Biochemist: What surface does this nanobody cover on its target, the SCP2 sterol-binding domain-containing protein from an Anaerolineae bacterium?

The target sequence is: MSTEKRVRRIFEKLPETFVPENAQGVKATIQFHLTGDGSGDWLVSIADGRVLVEERQIDKADLTLTLSAADYAAITSGESSAMILYALGRIKADGNLSLVMKFREMFDPSRVDQ

The starting nanobody is: QVQLQESGGGLVQPGGSLRLSCAASGSISIDSSMGWYRQTPGNQRELVATILGEVFIDYADSLKGRFTISRENAENTVYLQMNSLKPEDTAIYYCKYTEYRALIRKENYWGQGTQVTVSS

Backbone model:
Amino acid sequence: MSTEKRVRRIFEKLPETFVPENAQGVKATIQFHLTGDGSGDWLVSIADGRVLVEERQIDKADLTLTLSAADYAAITSGESSAMILYALGRIKADGNLSLVMKFREMFDPSRVDQ
Amino acid sequence: QVQLQESGGGLVQPGGSLRLSCAASGSISIDSSMGWYRQTPGNQRELVATILGEVFIDYADSLKGRFTISRENAENTVYLQMNSLKPEDTAIYYCKYTEYRALIRKENYWGQGTQVTVSS
């Protein structure tokens, strides 16, 4: 499976992992700017206990995460550590950094390993 | 397997300060987060603060500015500095450790809880 197809599948399945109970009172936009082979822009919008995922770029997201598409796919598969890649400067996080933690709490990936 | 050891709770007067600590041991992941939740009788555990690595931090909105979370990754220890304590901060405070194995598996571990009492 190509990196682009892996990334597209990740974002298409992301709403299925959403935990509305952990998103109460959250109104936020998280922009993924993926570079390199399989590049693309993916916007995750959270409001009113709901999530919307779009292939889209906006100018003023609350948090922008920039990394290669290959690195994102590797993080998702467990081949690479997000924290190691961040420490190496391969992931850039701009904006409201508390949304990194909120994102991890609002999405429960345990339901997608079937 | 992860084991958590909490300490630092106790009795304090309003306006006082306490520092909680929680040390994690066992099979510790670099992609782990740690944090604090609190619970009063008859209520669900509520978020106080969480930290991933040493820099990605989230606070409950009402506690921001009074409470500060920090983490020493080399020691696998998280701290909660609680300042300007109020009677409504009285609760059992639980350490939580969460590790992620890819974006497809999430495992949570909880400490035994430590009582914080702010006497009026």

Structural biologist: It covers a largely helical face, with the target's Met83, Ile84, Tyr86, Leu97, Val100 and Met101 forming a nonpolar patch beside the charged Lys102, Arg104 and Glu105. Numbering is sequential along each chain, with no antibody scheme. All structures here are computer models, and every effect on binding is predicted from them rather than measured.

Biochemist: Taking the best design so far as the reference, how does the candidate p.Ile30Leu + p.Tyr100Ile compare?

Structural biologist: It is predicted to impair binding greatly. In the reference, CDR1's Ile30 rests against the target's Ile84, while CDR3's Tyr100 lies along the target's Arg104 and hydrogen-bonds to its backbone. Isoleucine has no hydroxyl to offer, but the candidate has no reliable pose, and neither mutation can be singled out.

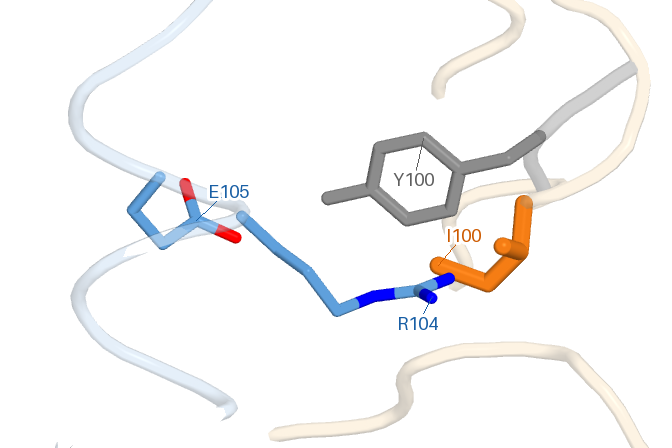
Close-up of p.Tyr100Ile near Arg104 and Glu105, overlaid on the earlier pose, with the old side chain gray, the new one orange and target residues blue. In every panel, a dashed line is a polar contact in that particular model; some don't hold up in repeat predictions, and the text doesn't count them.

Biochemist: What about p.Asp31Glu in CDR1?

Structural biologist: The modelled interface deteriorates. Asp31 hydrogen-bonds to the target's Ser81 and the backbone of Ala82 and Met83. Glutamate keeps the charge but may be too long for that arrangement, though its pose is too uncertain to tell.

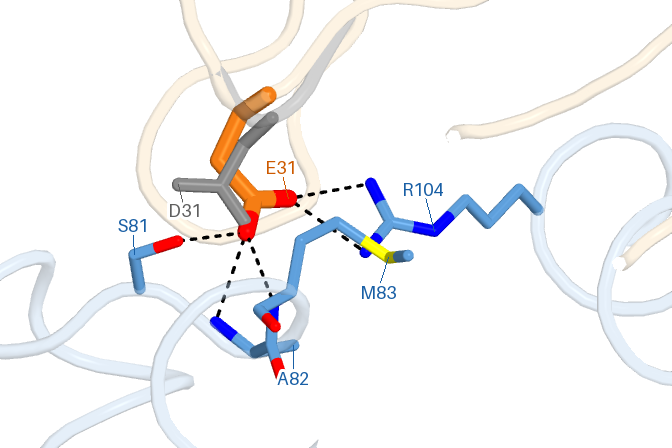
Close-up of p.Asp31Glu with the target's Ser81, Ala82, Met83 and Arg104.

Biochemist: And p.Ser33Ala + p.Lys96Tyr?

Structural biologist: The pair is predicted to impair binding severely. CDR1's Ser33 touches the target's Met101, and CDR3's Lys96 forms a salt bridge with the target's Glu105. Tyrosine cannot supply that charge, but no dependable pose emerges to apportion the loss.

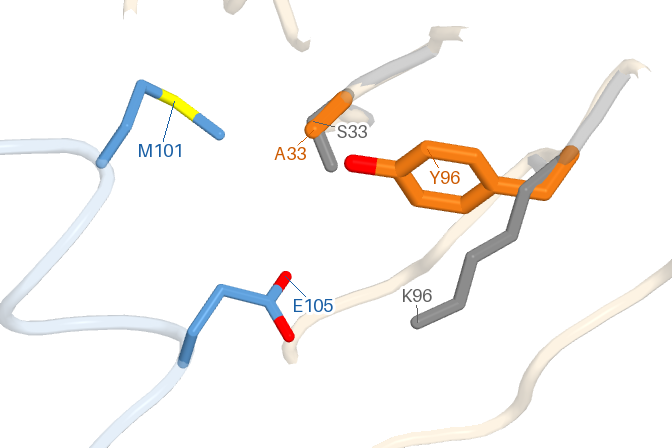
p.Ser33Ala + p.Lys96Tyr overlaid on the earlier pose, with the target's Met101 and Glu105.

Biochemist: What does p.Ala102Gly do in CDR3?

Structural biologist: The modelled interface improves greatly, making this the reference. Alanine only grazes the target's Ser77 and Gly78, while glycine lies lightly against a broader area including Ile75, Ser81 and Arg104. Losing the methyl group may let the loop settle differently. The binder's Asp31 trades two hydrogen bonds for a salt bridge to the target's Arg104, and its Thr50 meets the target's Met101.

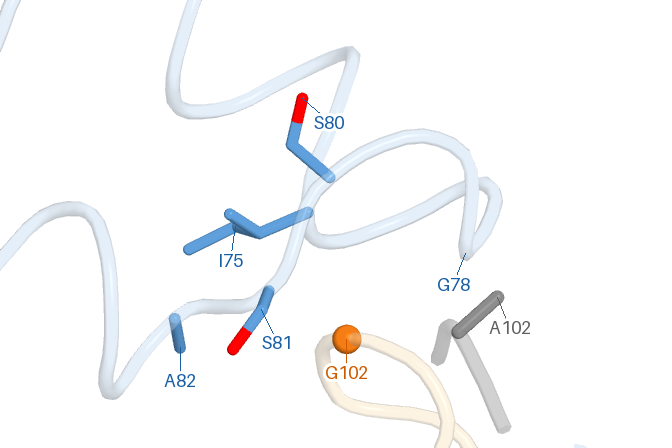
p.Ala102Gly with the target's Ile75, Gly78 and Ser80 to Ala82, the old binder overlaid on the new pose.

Biochemist: How does p.Arg101Leu + p.Gly102Ser fare?

Structural biologist: It is predicted to impair binding. Leu101 only brushes the target's Gly78, where arginine packed, and Ser102 makes only faint contacts. The binder's Leu103 shifts from the target's Thr76 to Tyr72. A side chain at 102 may disturb the loop, although the two mutations are not separated here.

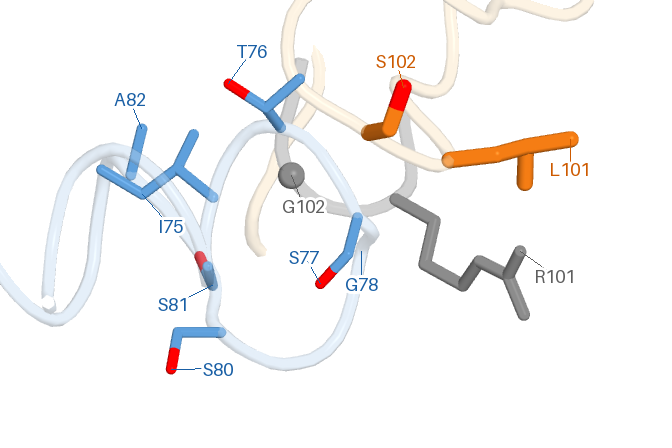
p.Arg101Leu + p.Gly102Ser with the target's Ile75 to Gly78 and Ser80 to Ala82.

Biochemist: What happens with p.Ile28Thr + p.Lys106Arg?

Structural biologist: The modelled interface improves, and both mutations enter the reference. CDR1 position 28 has no lasting contact before or after. In CDR3, Lys106 has none in the outgoing reference, whereas arginine forms a salt bridge with the target's Asp108 and hydrogen-bonds to the backbone of Arg104 and Phe107. Its branched guanidinium group can serve several acceptors at once, making it the likelier contributor.

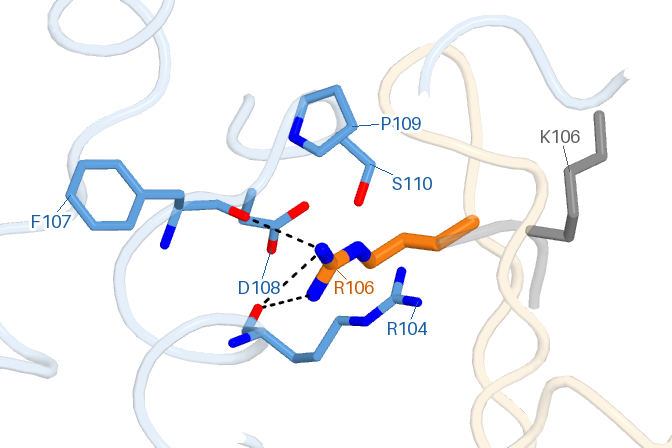
p.Lys106Arg with the target's Arg104 and Phe107 to Ser110.

Biochemist: And p.Arg101Leu + p.Ile104Phe, both in CDR3?

Structural biologist: This candidate is predicted to improve binding and becomes the reference. Position 101 just skims the target's Gly78 either way. Ile104 hardly reaches the target, but phenylalanine nestles against its Ile10, Lys13, Leu14, Thr17 and Thr76. Covering that largely nonpolar surface plausibly explains the gain, though the mutations arrive together. The binder's Gly102 also gains a backbone hydrogen bond to the target's Arg104.

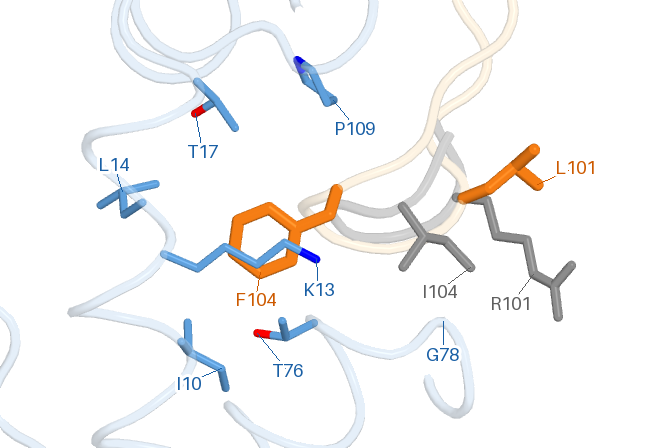
p.Arg101Leu + p.Ile104Phe with target residues including Ile10, Lys13, Leu14, Thr17, Thr76 and Gly78.

Biochemist: What about p.Phe56Ile in CDR2?

Structural biologist: The modelled interface deteriorates sharply. Phenylalanine spans the target's Tyr86, Leu97 and Val100, while isoleucine reaches only Val100. The binder's Asp31 also loses hold of the target's Ser81. Hydrophobicity alone seems insufficient without the ring's breadth.

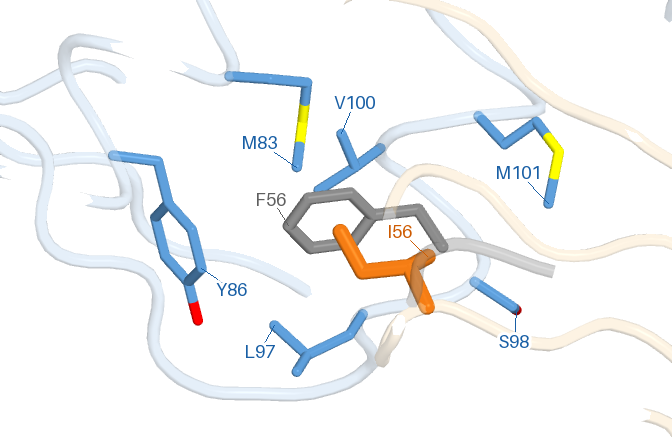
p.Phe56Ile with the target's Met83, Tyr86 and Leu97 to Met101.

Biochemist: How does p.Tyr100Phe compare?

Structural biologist: It is predicted to impair binding greatly. Both rings lie against the target's Arg104, and the only contact lost is between the binder's Arg106 and the target's Pro109. The hydroxyl appears to matter, but the contacts do not explain why.

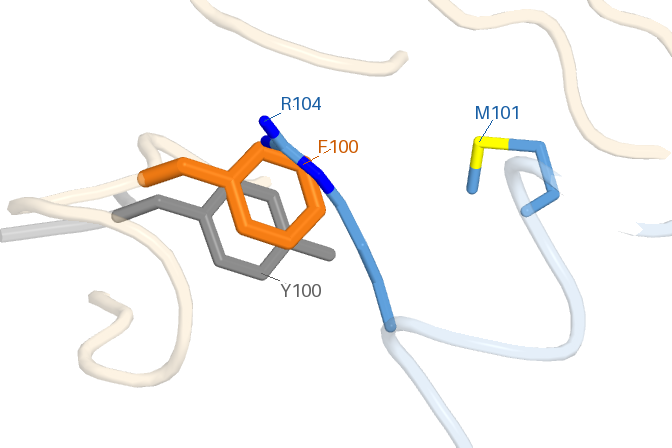
p.Tyr100Phe with the target's Met101 and Arg104.

Biochemist: What comes of p.Phe104Tyr + p.Arg106Lys?

Structural biologist: The modelled interface deteriorates badly. Of phenylalanine's partners on the target, tyrosine keeps only Leu14, turning toward Phe107 and Pro109, perhaps because its hydroxyl suits the original site poorly. Lysine pairs with the target's Glu105, giving up arginine's backbone hydrogen bonds and Asp108 salt bridge. Either change could be costly.

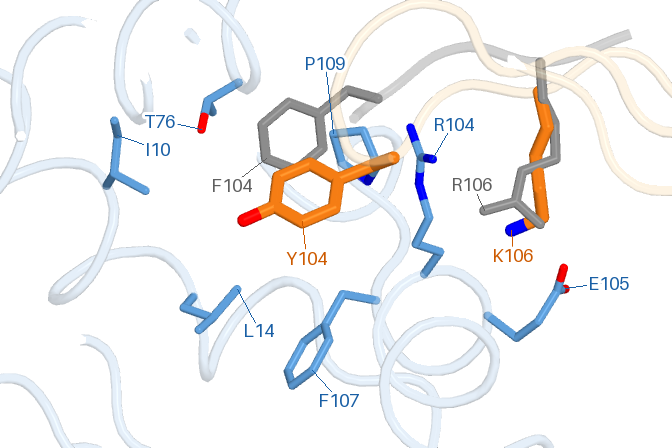
p.Phe104Tyr + p.Arg106Lys with target residues including Leu14, Glu105, Phe107 and Pro109, the old binder overlaid on the new pose.

Biochemist: And p.Tyr100Trp + p.Arg106Lys?

Structural biologist: That is predicted to impair binding heavily. Tryptophan extends from the target's Arg104 to Met101 and Glu105, but lysine again swaps the network around the target's Asp108 for a bridge to Glu105. The larger ring brings no net rescue, and its own effect is unclear.

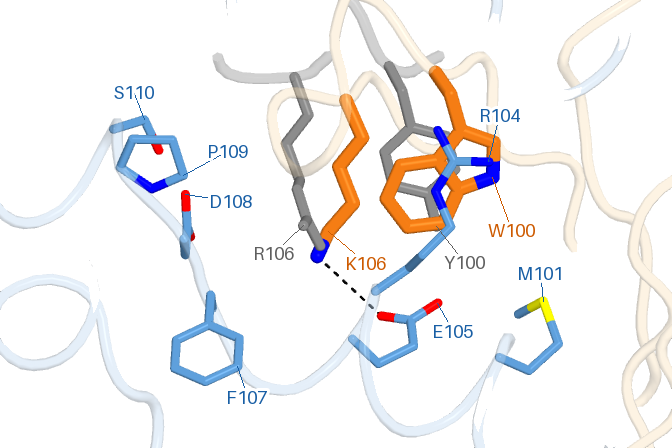
p.Tyr100Trp + p.Arg106Lys with the target's Met101, Arg104, Glu105 and Phe107 to Ser110.

Biochemist: What does p.Asp58Tyr do in CDR2?

Structural biologist: The modelled interface deteriorates greatly. Aspartate forms a salt bridge with the target's Lys102, despite the like charge of Glu105 nearby. With tyrosine the nanobody docks differently, placing residue 58 against the target's Ser81, Ile84, Leu85 and Leu88. The charge pair may help fix the original orientation.

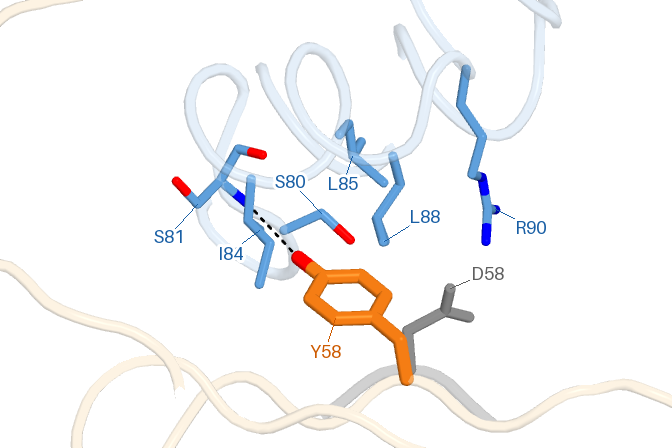
p.Asp58Tyr with target residues including Ser81, Ile84, Leu85 and Leu88, the old binder overlaid on the new pose.

Biochemist: How about p.Arg105Tyr in CDR3?

Structural biologist: It is predicted to impair binding severely. Both residues merely graze the target's Pro109, although the binder's neighboring Arg106 loses its packing there. So small a change in contacts leaves the size of the loss unexplained.

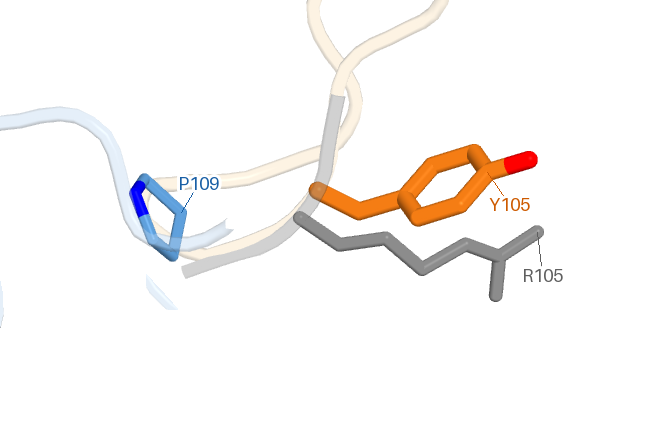
p.Arg105Tyr with the target's Pro109.

Biochemist: What is the outcome for p.Tyr100Lys?

Structural biologist: The modelled interface deteriorates sharply. Tyrosine lies against the target's Arg104, whereas lysine makes only glancing contact, and the binder's Ser33 and Thr50 both lose the target's Met101. A flexible cation is probably a poor replacement for a ring beside arginine.

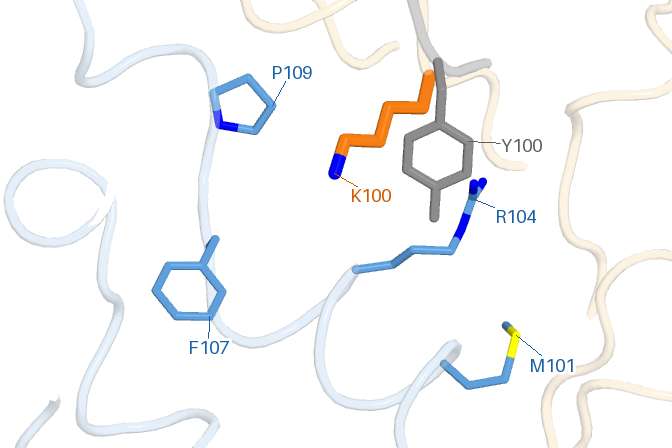
p.Tyr100Lys with the target's Met101, Arg104, Phe107 and Pro109.

Biochemist: And p.Phe104Val?

Structural biologist: This mutation is predicted to impair binding. Valine loses the packing around the target's Ile10 and Leu14 and only brushes Thr76, Ser77 and Pro109, much as isoleucine does. As a lone change, it supports the idea that phenylalanine's reach matters.

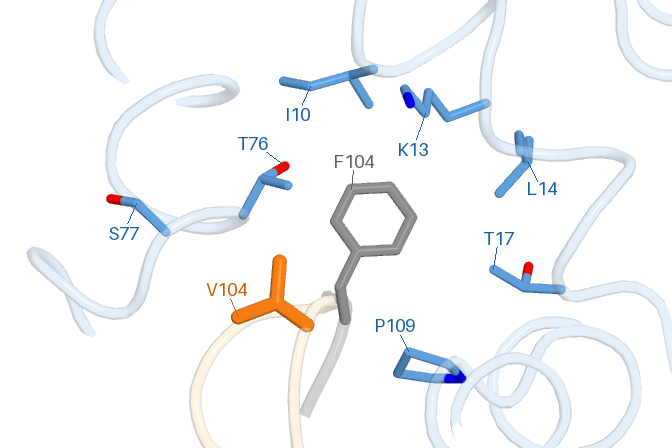
p.Phe104Val with target residues including Ile10, Lys13, Leu14, Thr17 and Thr76.

Biochemist: How does p.Leu101Gly + p.Arg106Lys fare?

Structural biologist: The modelled interface deteriorates. Position 101 remains in faint contact with the target's Gly78. This time lysine keeps the salt bridge to the target's Asp108 but lacks arginine's backbone hydrogen bonds. That suggests charge alone is insufficient, although glycine could also loosen the loop.

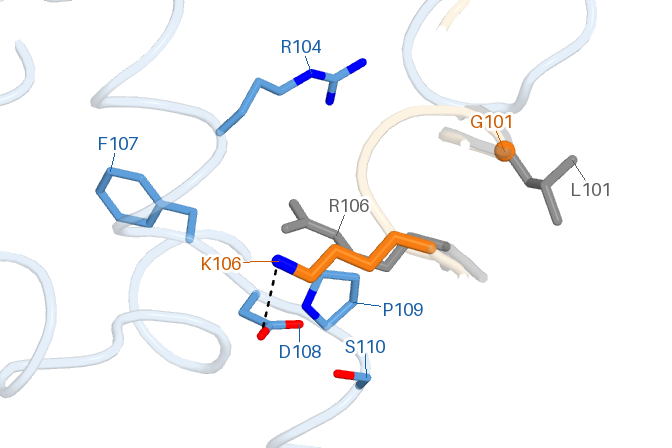
p.Leu101Gly + p.Arg106Lys with the target's Arg104 and Phe107 to Ser110.

Biochemist: What about p.Leu52His in CDR2?

Structural biologist: It is predicted to impair binding greatly. Leucine sits against the target's Met83, and histidine touches both Met83 and Met101, but the binder's Asp31 loses its hydrogen bonds to the target's Ser81 and Ala82. A polar ring among methionines may unsettle that neighboring anchor.

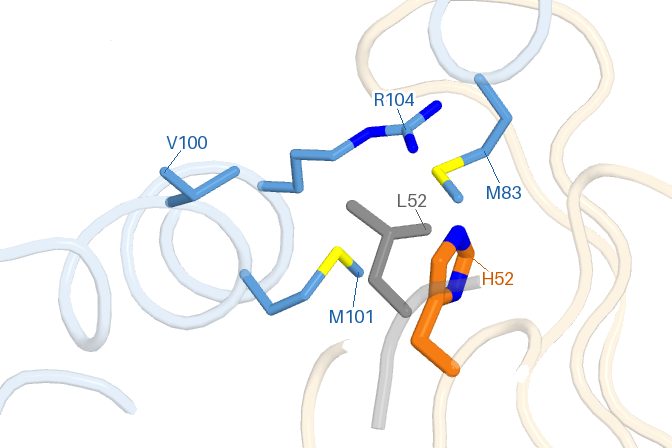
p.Leu52His with the target's Met83, Val100, Met101 and Arg104.

Biochemist: And p.Asp31Leu + p.Phe56Tyr?

Structural biologist: The modelled interface deteriorates badly. Leucine cannot reproduce aspartate's hydrogen bonds around the target's Ser81, and tyrosine would bring a hydroxyl to the patch around its Leu97. With no trustworthy pose, both explanations remain conjecture.

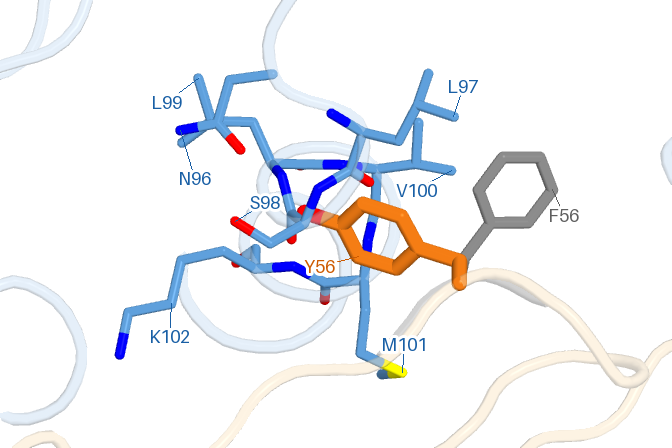
p.Phe56Tyr overlaid on the earlier pose, with the target's Asn96 to Lys102.

Biochemist: What does p.Tyr100Arg do?

Structural biologist: It is predicted to impair binding severely. Arginine keeps tyrosine's contact with the target's Arg104 and adds hydrogen bonds to the backbone of Arg104 and Phe107. However, the binder's Arg106 uses those same partners in the reference, so positive charge may be crowded. As with lysine, the binder's Ser33 and Thr50 lose the target's Met101.

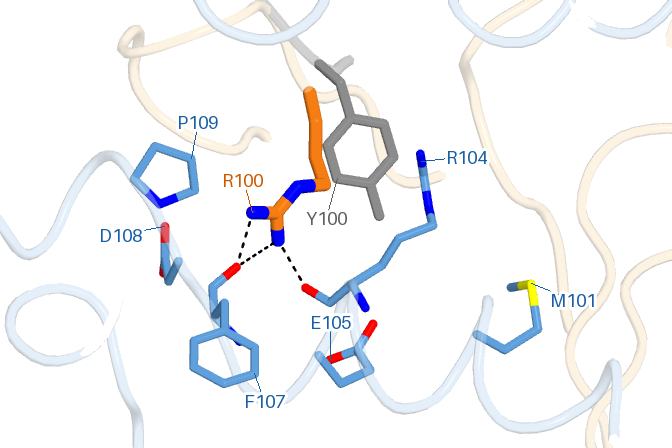
p.Tyr100Arg with the target's Met101, Arg104, Glu105 and Phe107 to Pro109.

Biochemist: Which design comes out best overall?

Structural biologist: The one carrying p.Ile28Thr + p.Arg101Leu + p.Ala102Gly + p.Ile104Phe + p.Lys106Arg. It is predicted to improve binding greatly over the start, and its interface is modelled with confidence.

Its sequence is: QVQLQESGGGLVQPGGSLRLSCAASGSTSIDSSMGWYRQTPGNQRELVATILGEVFIDYADSLKGRFTISRENAENTVYLQMNSLKPEDTAIYYCKYTEYLGLFRRENYWGQGTQVTVSS

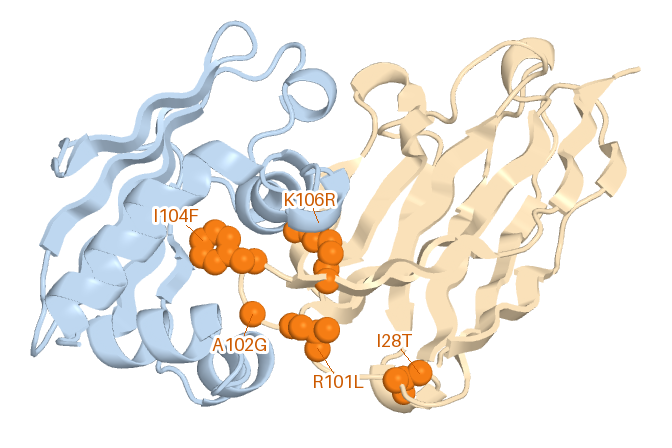
The whole final complex, with the target pale blue, the binder pale orange and side chains that differ from the start as orange spheres.

Biochemist: So what does this target want from a binder?

Structural biologist: The predictions favor two phenylalanines on the binder: Phe56 across the target's Tyr86, Leu97 and Val100, and Phe104 against its Ile10, Lys13, Leu14, Thr17 and Thr76. Between these patches, they favor Leu52 on the target's Met83, Tyr100 along its Arg104, and glycine at binder position 102, where the backbone comes close.

The favored polar anchors are the binder's Asp31 at the target's Ser81 to Met83, Asp58 opposite Lys102, and Arg106 engaging Asp108 and the nearby backbone, though Arg106 is never changed alone. The binder's Arg105 is also worth keeping, for unclear reasons, while the evidence at positions 28 and 101 is weak.

The models argue against replacing either phenylalanine with a smaller aliphatic residue, lengthening Asp31, putting histidine at 52 or tyrosine at 58, and placing a cation at 100. Even removing Tyr100's hydroxyl is predicted to be costly, and extra contacts at one position bring no assured gain when neighboring ones are lost.